Designing a minibinder for a HEAT repeat protein

The surface this binder covers is a row of neighboring helices on a HEAT repeat domain-containing protein from Methanoregulaceae. Aromatic and aliphatic side chains lie exposed there among charged ones. The starting binder, 68 residues long, lays its second and third helices across them.

The target sequence is MNAGLDHPGEGSSYEQWRTASEMEKEGRSAVAVLIHNLHSDDKWDRIAAADALGNIGDRNTTGPLAKLMLDRDHDVRFATAVALGKLGGATAMQALEQASRDSNHYVRLAAEEALSRLKDGLES

The starting binder is LLEEVIRLAKRSKNKRLVKYFLDTLRYFREKAAEQAAEGEEEEEEDDYSEGSPMFQYFLKVMLELLQQ

In silico complex, binder last:
């Protein structure tokens, strides 16, 4: 019995508490878990992680996301292009230029939209 | 959700974003039709596109972009 640790008081607080805390407590706290999930064997974990990282907006995650543009699954590459478009910056634009040459039309469309939006922001 | 995104797209002045939306919708329809033909289904073009997790994700992305 771990008497000194029951913060929520529900008994199985390890998983519920950890998941809720890491996702909602502070965006930066979730980043390490999300970067780990970018390497999951489950494509849906990779997609969800890419989406969450883009929403958090931590530009330190741009490098890991840029590597995910090499994923073999085009759905993962799509989600990655969306996330990079939210983060912006030179590394994101470089990865999106690579994605604009993707063989999959779905990925190319997302990359081109993201590049156009980022370039419009730089014009002025 | 799709109907809401369509309404926002019709009001948007961002023609490039609207084109992206329409082009990507076409891609989802073509992909669904390929799967239906391979699956030997008679007229099973129902809601695969709306039930798909990637379609739902795409719609959420469009909702965010169109509301900016």
């Amino acid at each position: 019995m771990n008497a000194g640790l029951d913060h929520p008081g529900e008994g199985s607080s390890y998983e519920q508490w950890r998941t809720a805390s890491e996702m909602e407590k502070e965006g930066r706290s979730a980043v390490a878990v999300l970067i780990h999930n970018l390497h999951s064997d489950d494509k849906w974990d990779r997609i969800a992680a890419a989406d969450a990282l883009g929403n958090i907006g931590d530009r330190n995650t741009t490098g890991p996301l840029a590597k995910l543009m090499l994923d073999r699954d085009h759905d993962v590459r799509f989600a990655t292009a969306v996330a990079l478009g939210k983060l912006g910056g030179a590394t994101a634009m470089q990865a999106l230029e690579q994605a604009s040459r993707d063989s999959n039309h779905y990925v190319r469309l997302a990359a081109e939209e993201a590049l156009s939006r980022l370039k419009d922001g730089l014009e002025s | 959700l799709l109907e809401e995104v369509i309404r926002l797209a019709k009001r948007s002045k961002n023609k490039r974003l609207v084109k992206y939306f329409l082009d990507t919708l076409r891609y989802f329809r073509e992909k669904a039709a390929e799967q239906a033909a391979e699956g030997e289904e008679e007229e099973e073009e129902d809601d695969y596109s709306e039930g798909s997790p990637m379609f739902q994700y795409f719609l959420k992305v469009m909702l965010e972009l169109l509301q900016q």

Every structure and outcome here comes from computation, and none from an experiment. Each trial alters the baseline, meaning the best design so far, and is compared with it. Changes always name binder residues.

In trial 1, with Y20S/P53I/M54Y/Y57N, the binder is predicted to hold the target far less firmly. In the baseline, binder Y20 rests on target L109, A110 and E113, while P53 and M54 meet target W44. Binder Y57 lies against target F78 and A79 and hydrogen-bonds to D51. The variant cannot be placed reliably, plausibly because small polar side chains leave gaps where two rings sat.

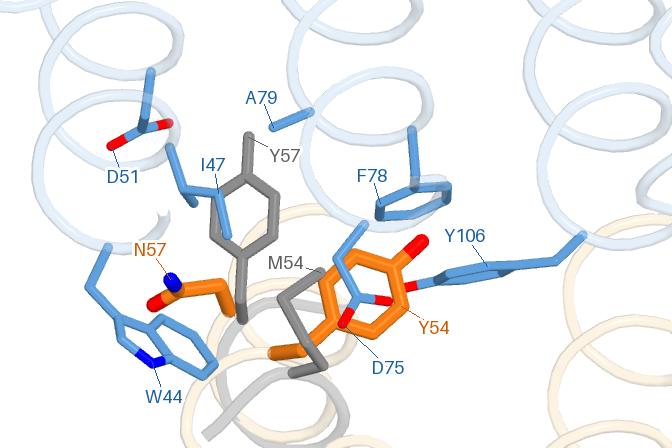
M54Y and Y57N overlaid on the baseline pose near target W44, D51 and F78, with old side chains gray, new ones orange and target residues blue. In every panel, a dashed line is a polar contact in that particular model; the discussion ignores those that don't recur across predictions.

In trial 2, the predicted effect of Y20F/Y27A/K31L/E64P on binding is unfavorable. Binder F20 keeps the tyrosine's contacts and adds target F78, and L31 reaches target Y106. However, A27 loses the hydrogen bond to target N104, and P64 loses the salt bridge to target K86. Proline may also disturb the third helix.

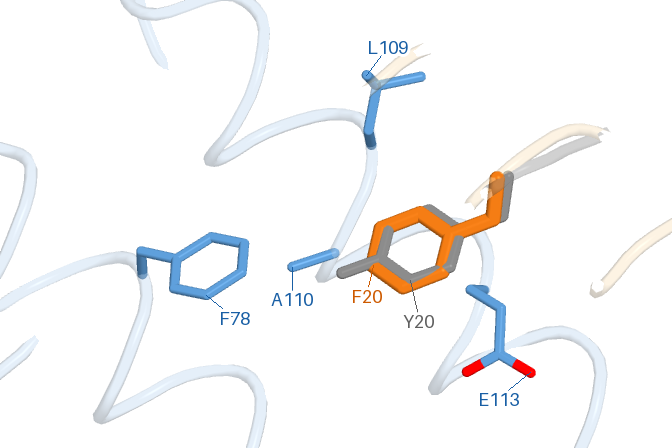
Y20F beside target F78, L109, A110 and E113.

Trial 3 modifies the binder through Y27W/M54N/Y57V/E64Y, and its predicted affinity falls steeply. No dependable pose emerges. Binder M54 had spanned target W44, I47, D75 and F78, a largely nonpolar patch that probably suits a short amide poorly. Valine also lacks the reach of Y57, though neither change is tested alone.

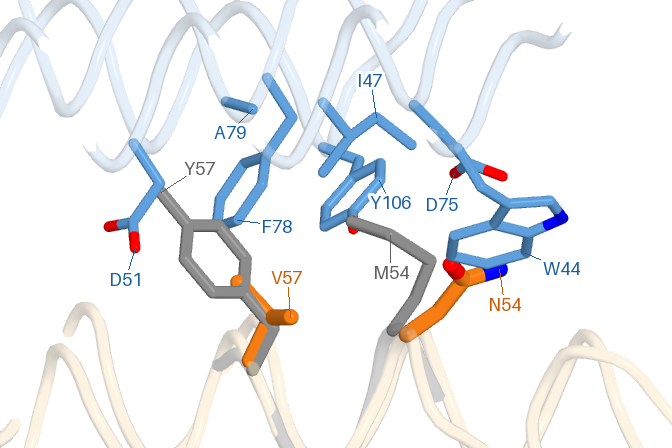
Y57V and M54N overlaid on the baseline pose near target W44, I47, D51 and F78.

In trial 4, with D47G, the binder is predicted to hold the target more firmly. Position 47, in the loop between the second and third helices, makes no lasting contact before or after. Its neighbors do gain: binder E45 now lies against target W44 and hydrogen-bonds to it, and binder Y48 hydrogen-bonds to target D75. Glycine's flexibility may let the loop settle closer. This design becomes the baseline.

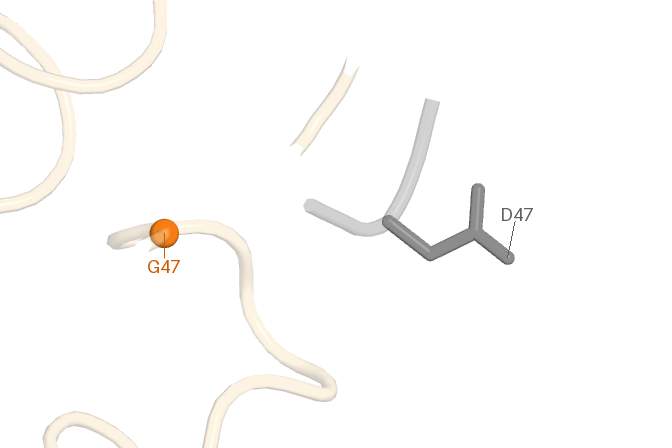
D47G, with the old binder overlaid on the new pose and no target residue close enough to draw.

In trial 5, the predicted effect of Y20W/Y27R/Y48L/F58L is strongly unfavorable, and the binder's position becomes uncertain. Leucine cannot make the hydrogen bonds from binder Y48 to target H74 and D75, and binder F58 no longer offers a ring to target F78. With four aromatic residues replaced together, the blame cannot be divided.

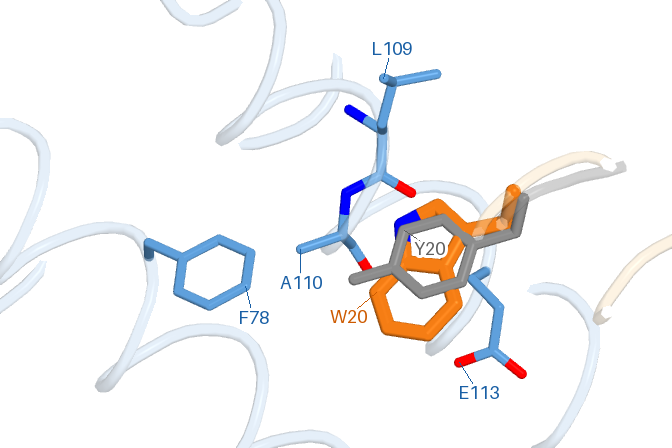
Y20W overlaid on the baseline pose near target F78, L109, A110 and E113.

Trial 6 introduces E38A, and predicted affinity holds about steady. This second-helix position has no stable contact with the target as either residue. Elsewhere, binder M54 picks up target I47, while binder Y48 stops packing against target D75. The baseline stays as it is.

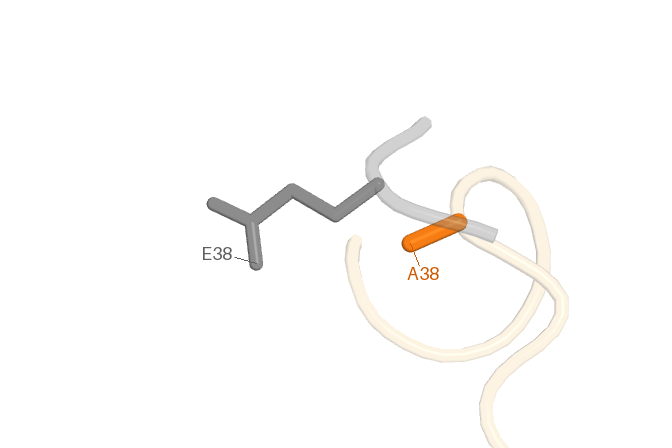
E38A, with no target residue close enough to draw.

In trial 7, with R16N/L17H/Y20H/E64D, the modelled grip on the target is much weaker. Binder N16 and H17 form hydrogen bonds to target S116 and E113 respectively, and H20 keeps the tyrosine's neighbors. But two salt bridges disappear, from binder R16 to target D120 and from binder E64 to target K86, and binder F58 leaves target F78. Aspartate keeps glutamate's charge but is one carbon shorter, so reach may matter too.

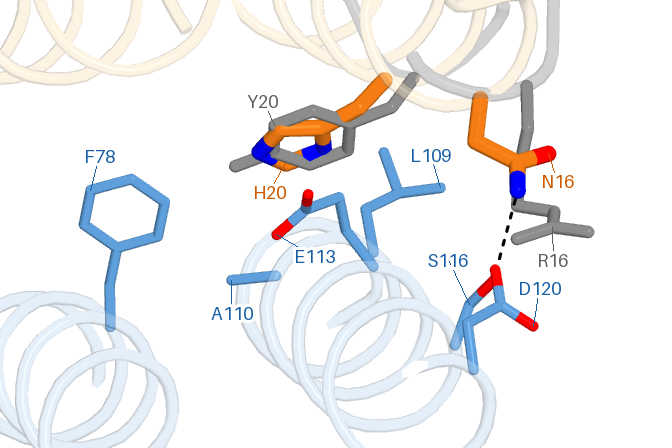
Y20H and R16N near target L109, E113, S116 and D120.

In trial 8, the computed effect of L17M/Y20L/Y27N/F58M on binding is unfavorable. The binder shifts, with L20 now meeting target F78, Y106 and L109 and leaving A110 and E113. Binder N27 only grazes target Y106 and loses the bond to N104. Binder M17 retains target E113 and M58 adds target Y106, but the new arrangement apparently does not make up for the lost rings.

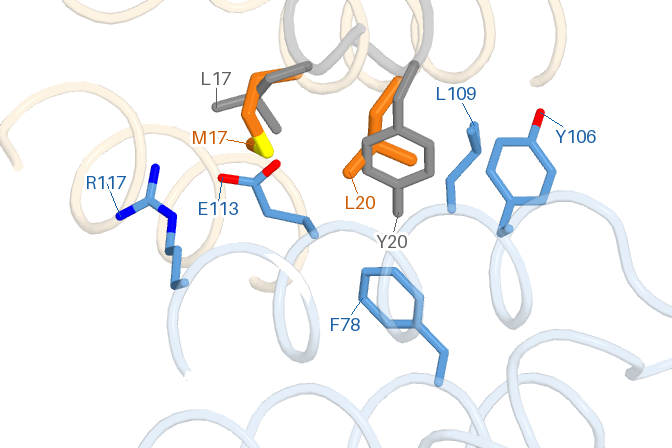
Y20L and L17M near target F78, Y106, L109 and E113, with the old binder overlaid on the new pose.

Trial 9 brings in Y20N/Y27N/M54F/Y57I, and expected affinity drops sharply. There is no trustworthy pose to inspect. Three tyrosines that lay on the target are gone, and a rigid ring replaces the flexible methionine beside target W44 and F78. A poor fit on both helices is a reasonable guess.

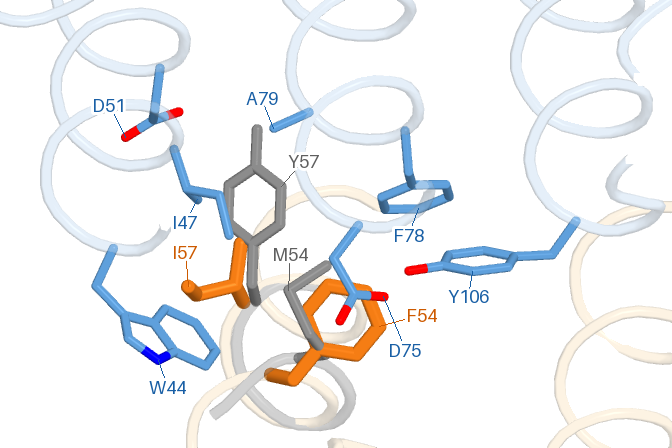
Y57I and M54F overlaid on the baseline pose near target W44, D51, F78 and A79.

In trial 10, with Y57R, the binder is predicted to hold the target far less firmly. This single change is enough to leave it without a reliable pose. Arginine might seem a natural partner for target D51, but the tyrosine also covered target F78 and A79. The site appears to need a flat nonpolar face more than a complementary charge.

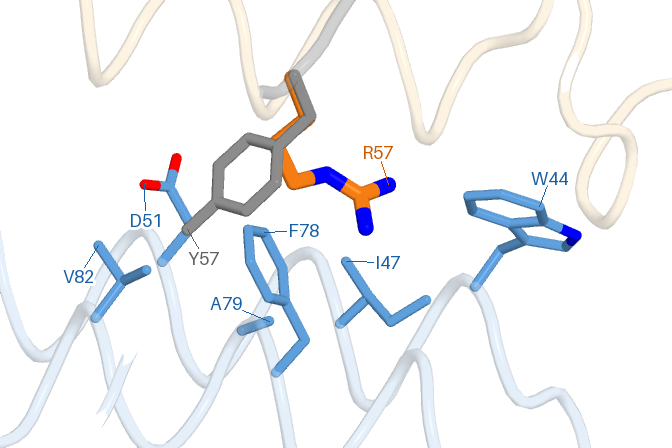
Y57R overlaid on the baseline pose near target D51, F78, A79 and V82.

In trial 11, the predicted effect of R29Y/E38A/S49G/Y57F is favorable. Binder F57 gives up the hydrogen bond to target D51, still lies against D51, F78 and A79, and adds target W17 and V82. The other three positions have no persistent contacts. Better nonpolar packing is a plausible cause, although Y57F is not isolated and the others could act through the fold. All four changes enter the baseline.

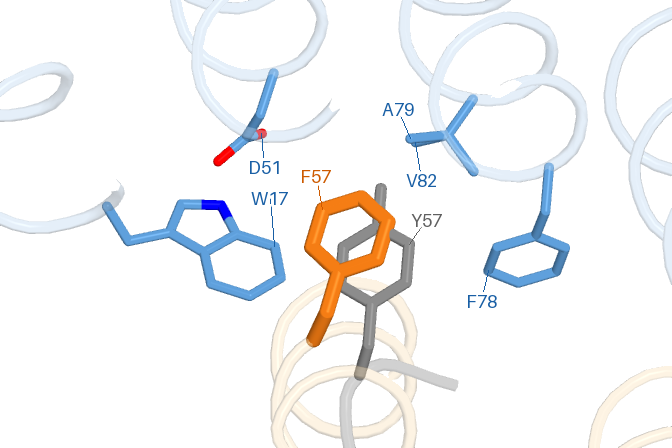
Y57F among target W17, D51, F78, A79 and V82.

Trial 12 alters the binder through F28V/E45R/F57D/K60I, and its predicted affinity plunges. No convincing pose forms. Aspartate at 57 would put a negative charge beside target D51, just as K60I removes a salt bridge to that residue. The contacts of binder F28 with target Y106 and of binder E45 with target W44 are also put at risk.

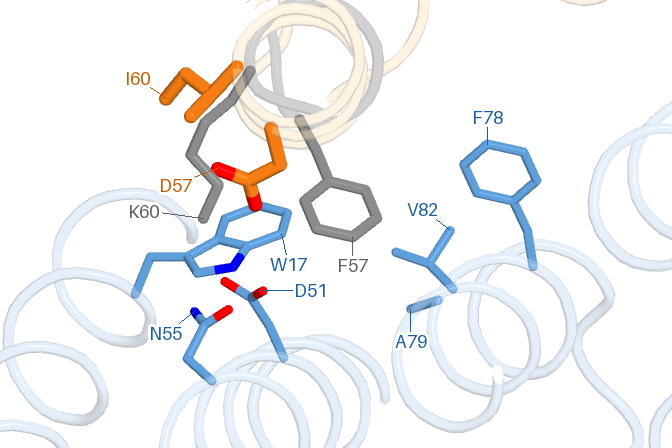
F57D and K60I overlaid on the baseline pose near target W17, D51 and F78.

In trial 13, with K10R/E44S/D46N/L66F, the binder is expected to hold the target more firmly. The contacts do not explain this. Binder positions 10, 44 and 66 stay off the interface, and N46 merely brushes target K43 where D46 had a salt bridge. Removing two charges from a very acidic loop might help, but that is conjecture. All four changes are carried forward.

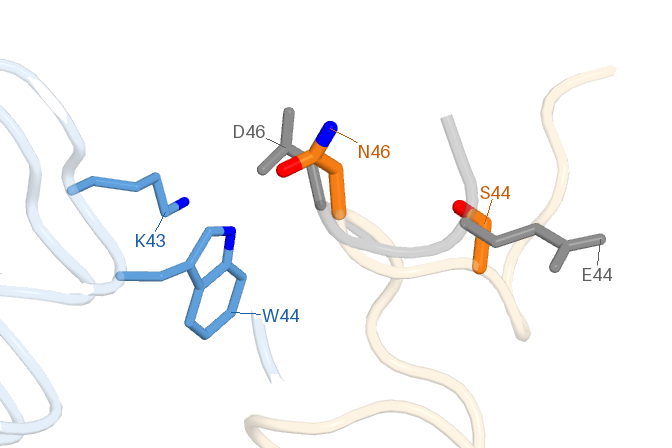
D46N and E44S near target K43 and W44.

In trial 14, the modelled effect of L17M/N46T/F57L/L65Q on binding is strongly unfavorable. Binder L57 touches target W17, D51 and A79 but misses F78, which suggests that leucine cannot stand in for the ring. Binder M17 hardly reaches target E113, and T46 only skims target K43 and W44. Binder Q65 gains a hydrogen bond to target R117, which does not rescue the design.

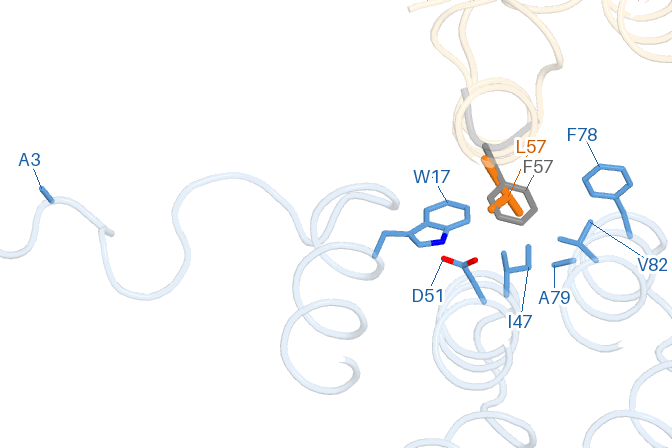
F57L near target W17, D51, F78 and A79.

Trial 15 applies Y20F/F57M/K60D/E64R, and predicted affinity falls a long way. The pose is unresolved, so only the old contacts offer clues. Binder E64 paired with target K86, which arginine would be expected to repel. D60 may bring negative charge near target D51, and position 57 again loses its ring.

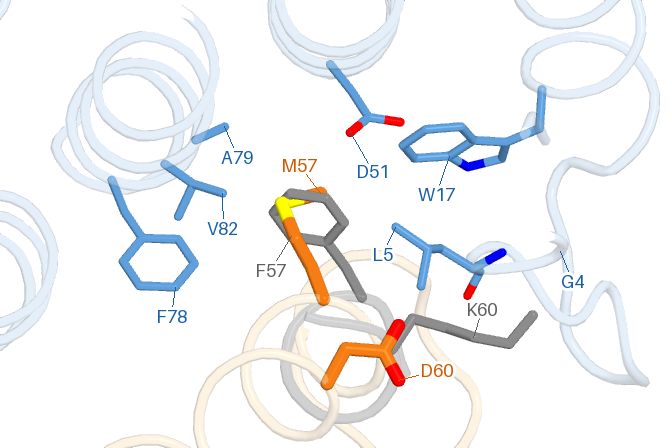
F57M and K60D near target W17, D51, F78 and V82.

In trial 16, with Y27H/M54L/F58W/Q68L, the computed hold on the target is far weaker. The binder finds no well-defined position. Binder M54 and F58 both leaned on target F78, so a branched leucine and a bulkier tryptophan may fit badly there. Histidine may also be too short to keep the bond from binder Y27 to target N104.

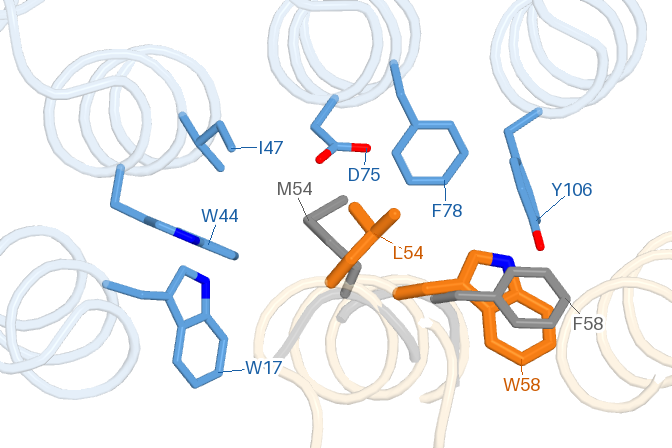
M54L and F58W near target W44, D75, F78 and Y106.

In trial 17, the predicted effect of L17V/Y27W/Q56E/F57M is heavily unfavorable, with no credible pose. Binder Q56 had no regular partner, but L17 touched target E113, Y27 bonded to target N104, and F57 covered target F78. Methionine at 57 has now appeared in two large losses, which fits a need for a ring without proving it.

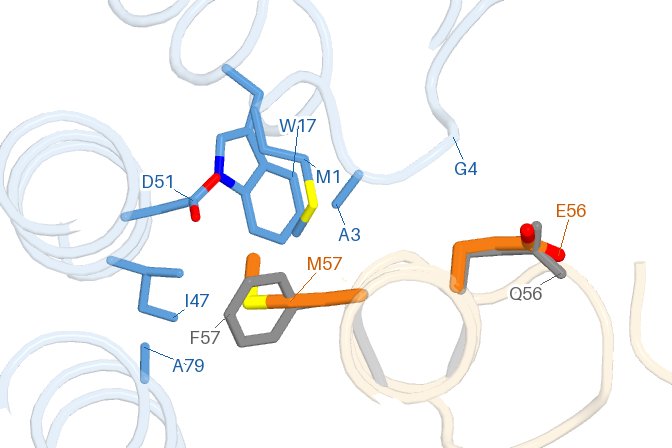
F57M and Q56E overlaid on the baseline pose near target W17, I47, D51 and A79.

Trial 18 makes the single change Y20F, and predicted affinity falls. Binder F20 keeps target L109, A110 and E113 and adds F78. Elsewhere, binder E45 loses target W44, binder L65 loses target R117, and binder E64 comes close to the like-charged target D51. The hydroxyl has no evident hydrogen bond, yet it may help set how the binder sits. A swap that accompanies a gain at 57 costs something at 20.

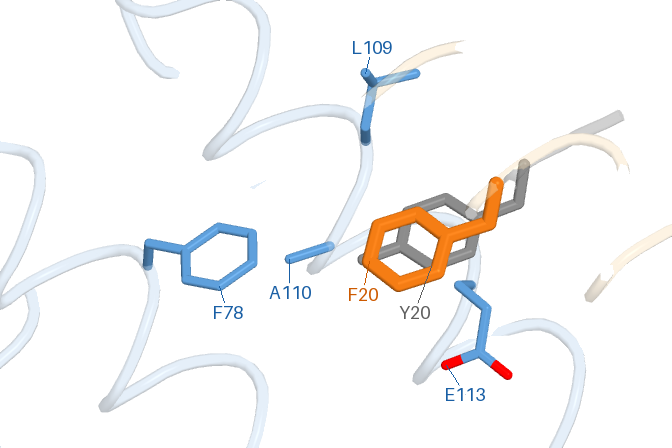
Y20F against target F78, L109, A110 and E113.

The best design overall is the one from trial 13. It carries K10R/R29Y/E38A/E44S/D46N/D47G/S49G/Y57F/L66F and is predicted to bind far better than the start, with a confidently modelled interface.

Its sequence is LLEEVIRLARRSKNKRLVKYFLDTLRYFYEKAAEQAAAGEEEESENGYGEGSPMFQFFLKVMLELFQQ

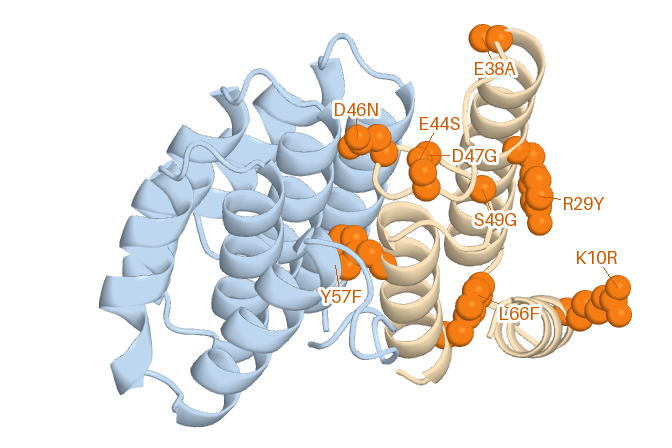
The whole final complex, with the target pale blue, the binder pale orange and side chains that differ from the start as orange spheres.

The predictions favor a nonpolar core on the binder's third helix, built around target F78. Binder position 57 wants a ring against target D51, F78 and A79: phenylalanine or tyrosine serves, while every nonaromatic replacement belongs to a much poorer design. Around it, binder P53 and M54 cover target W44, M54 and F58 meet target F78, and V61 meets target V82.

On the second helix, the predictions favor tyrosine at 20, even over phenylalanine, against target L109, A110 and E113. They also favor keeping binder Y27 and F28 on target Y106, with Y27 bonded to N104. Long charged side chains suit the edges, where binder R16 pairs with target D120 and binder E64 with target K86. In the loop, glycine at 47 is favored, apparently because it helps binder E45 reach target W44 and binder Y48 reach target H74 and D75.

What the predictions discourage is charge at 57, smaller replacements for the interface rings, and shortened or reversed salt-bridge partners at 16 and 64. Only Y20F and Y57R are shown to be costly on their own, so the other warnings rest on grouped changes and are less certain.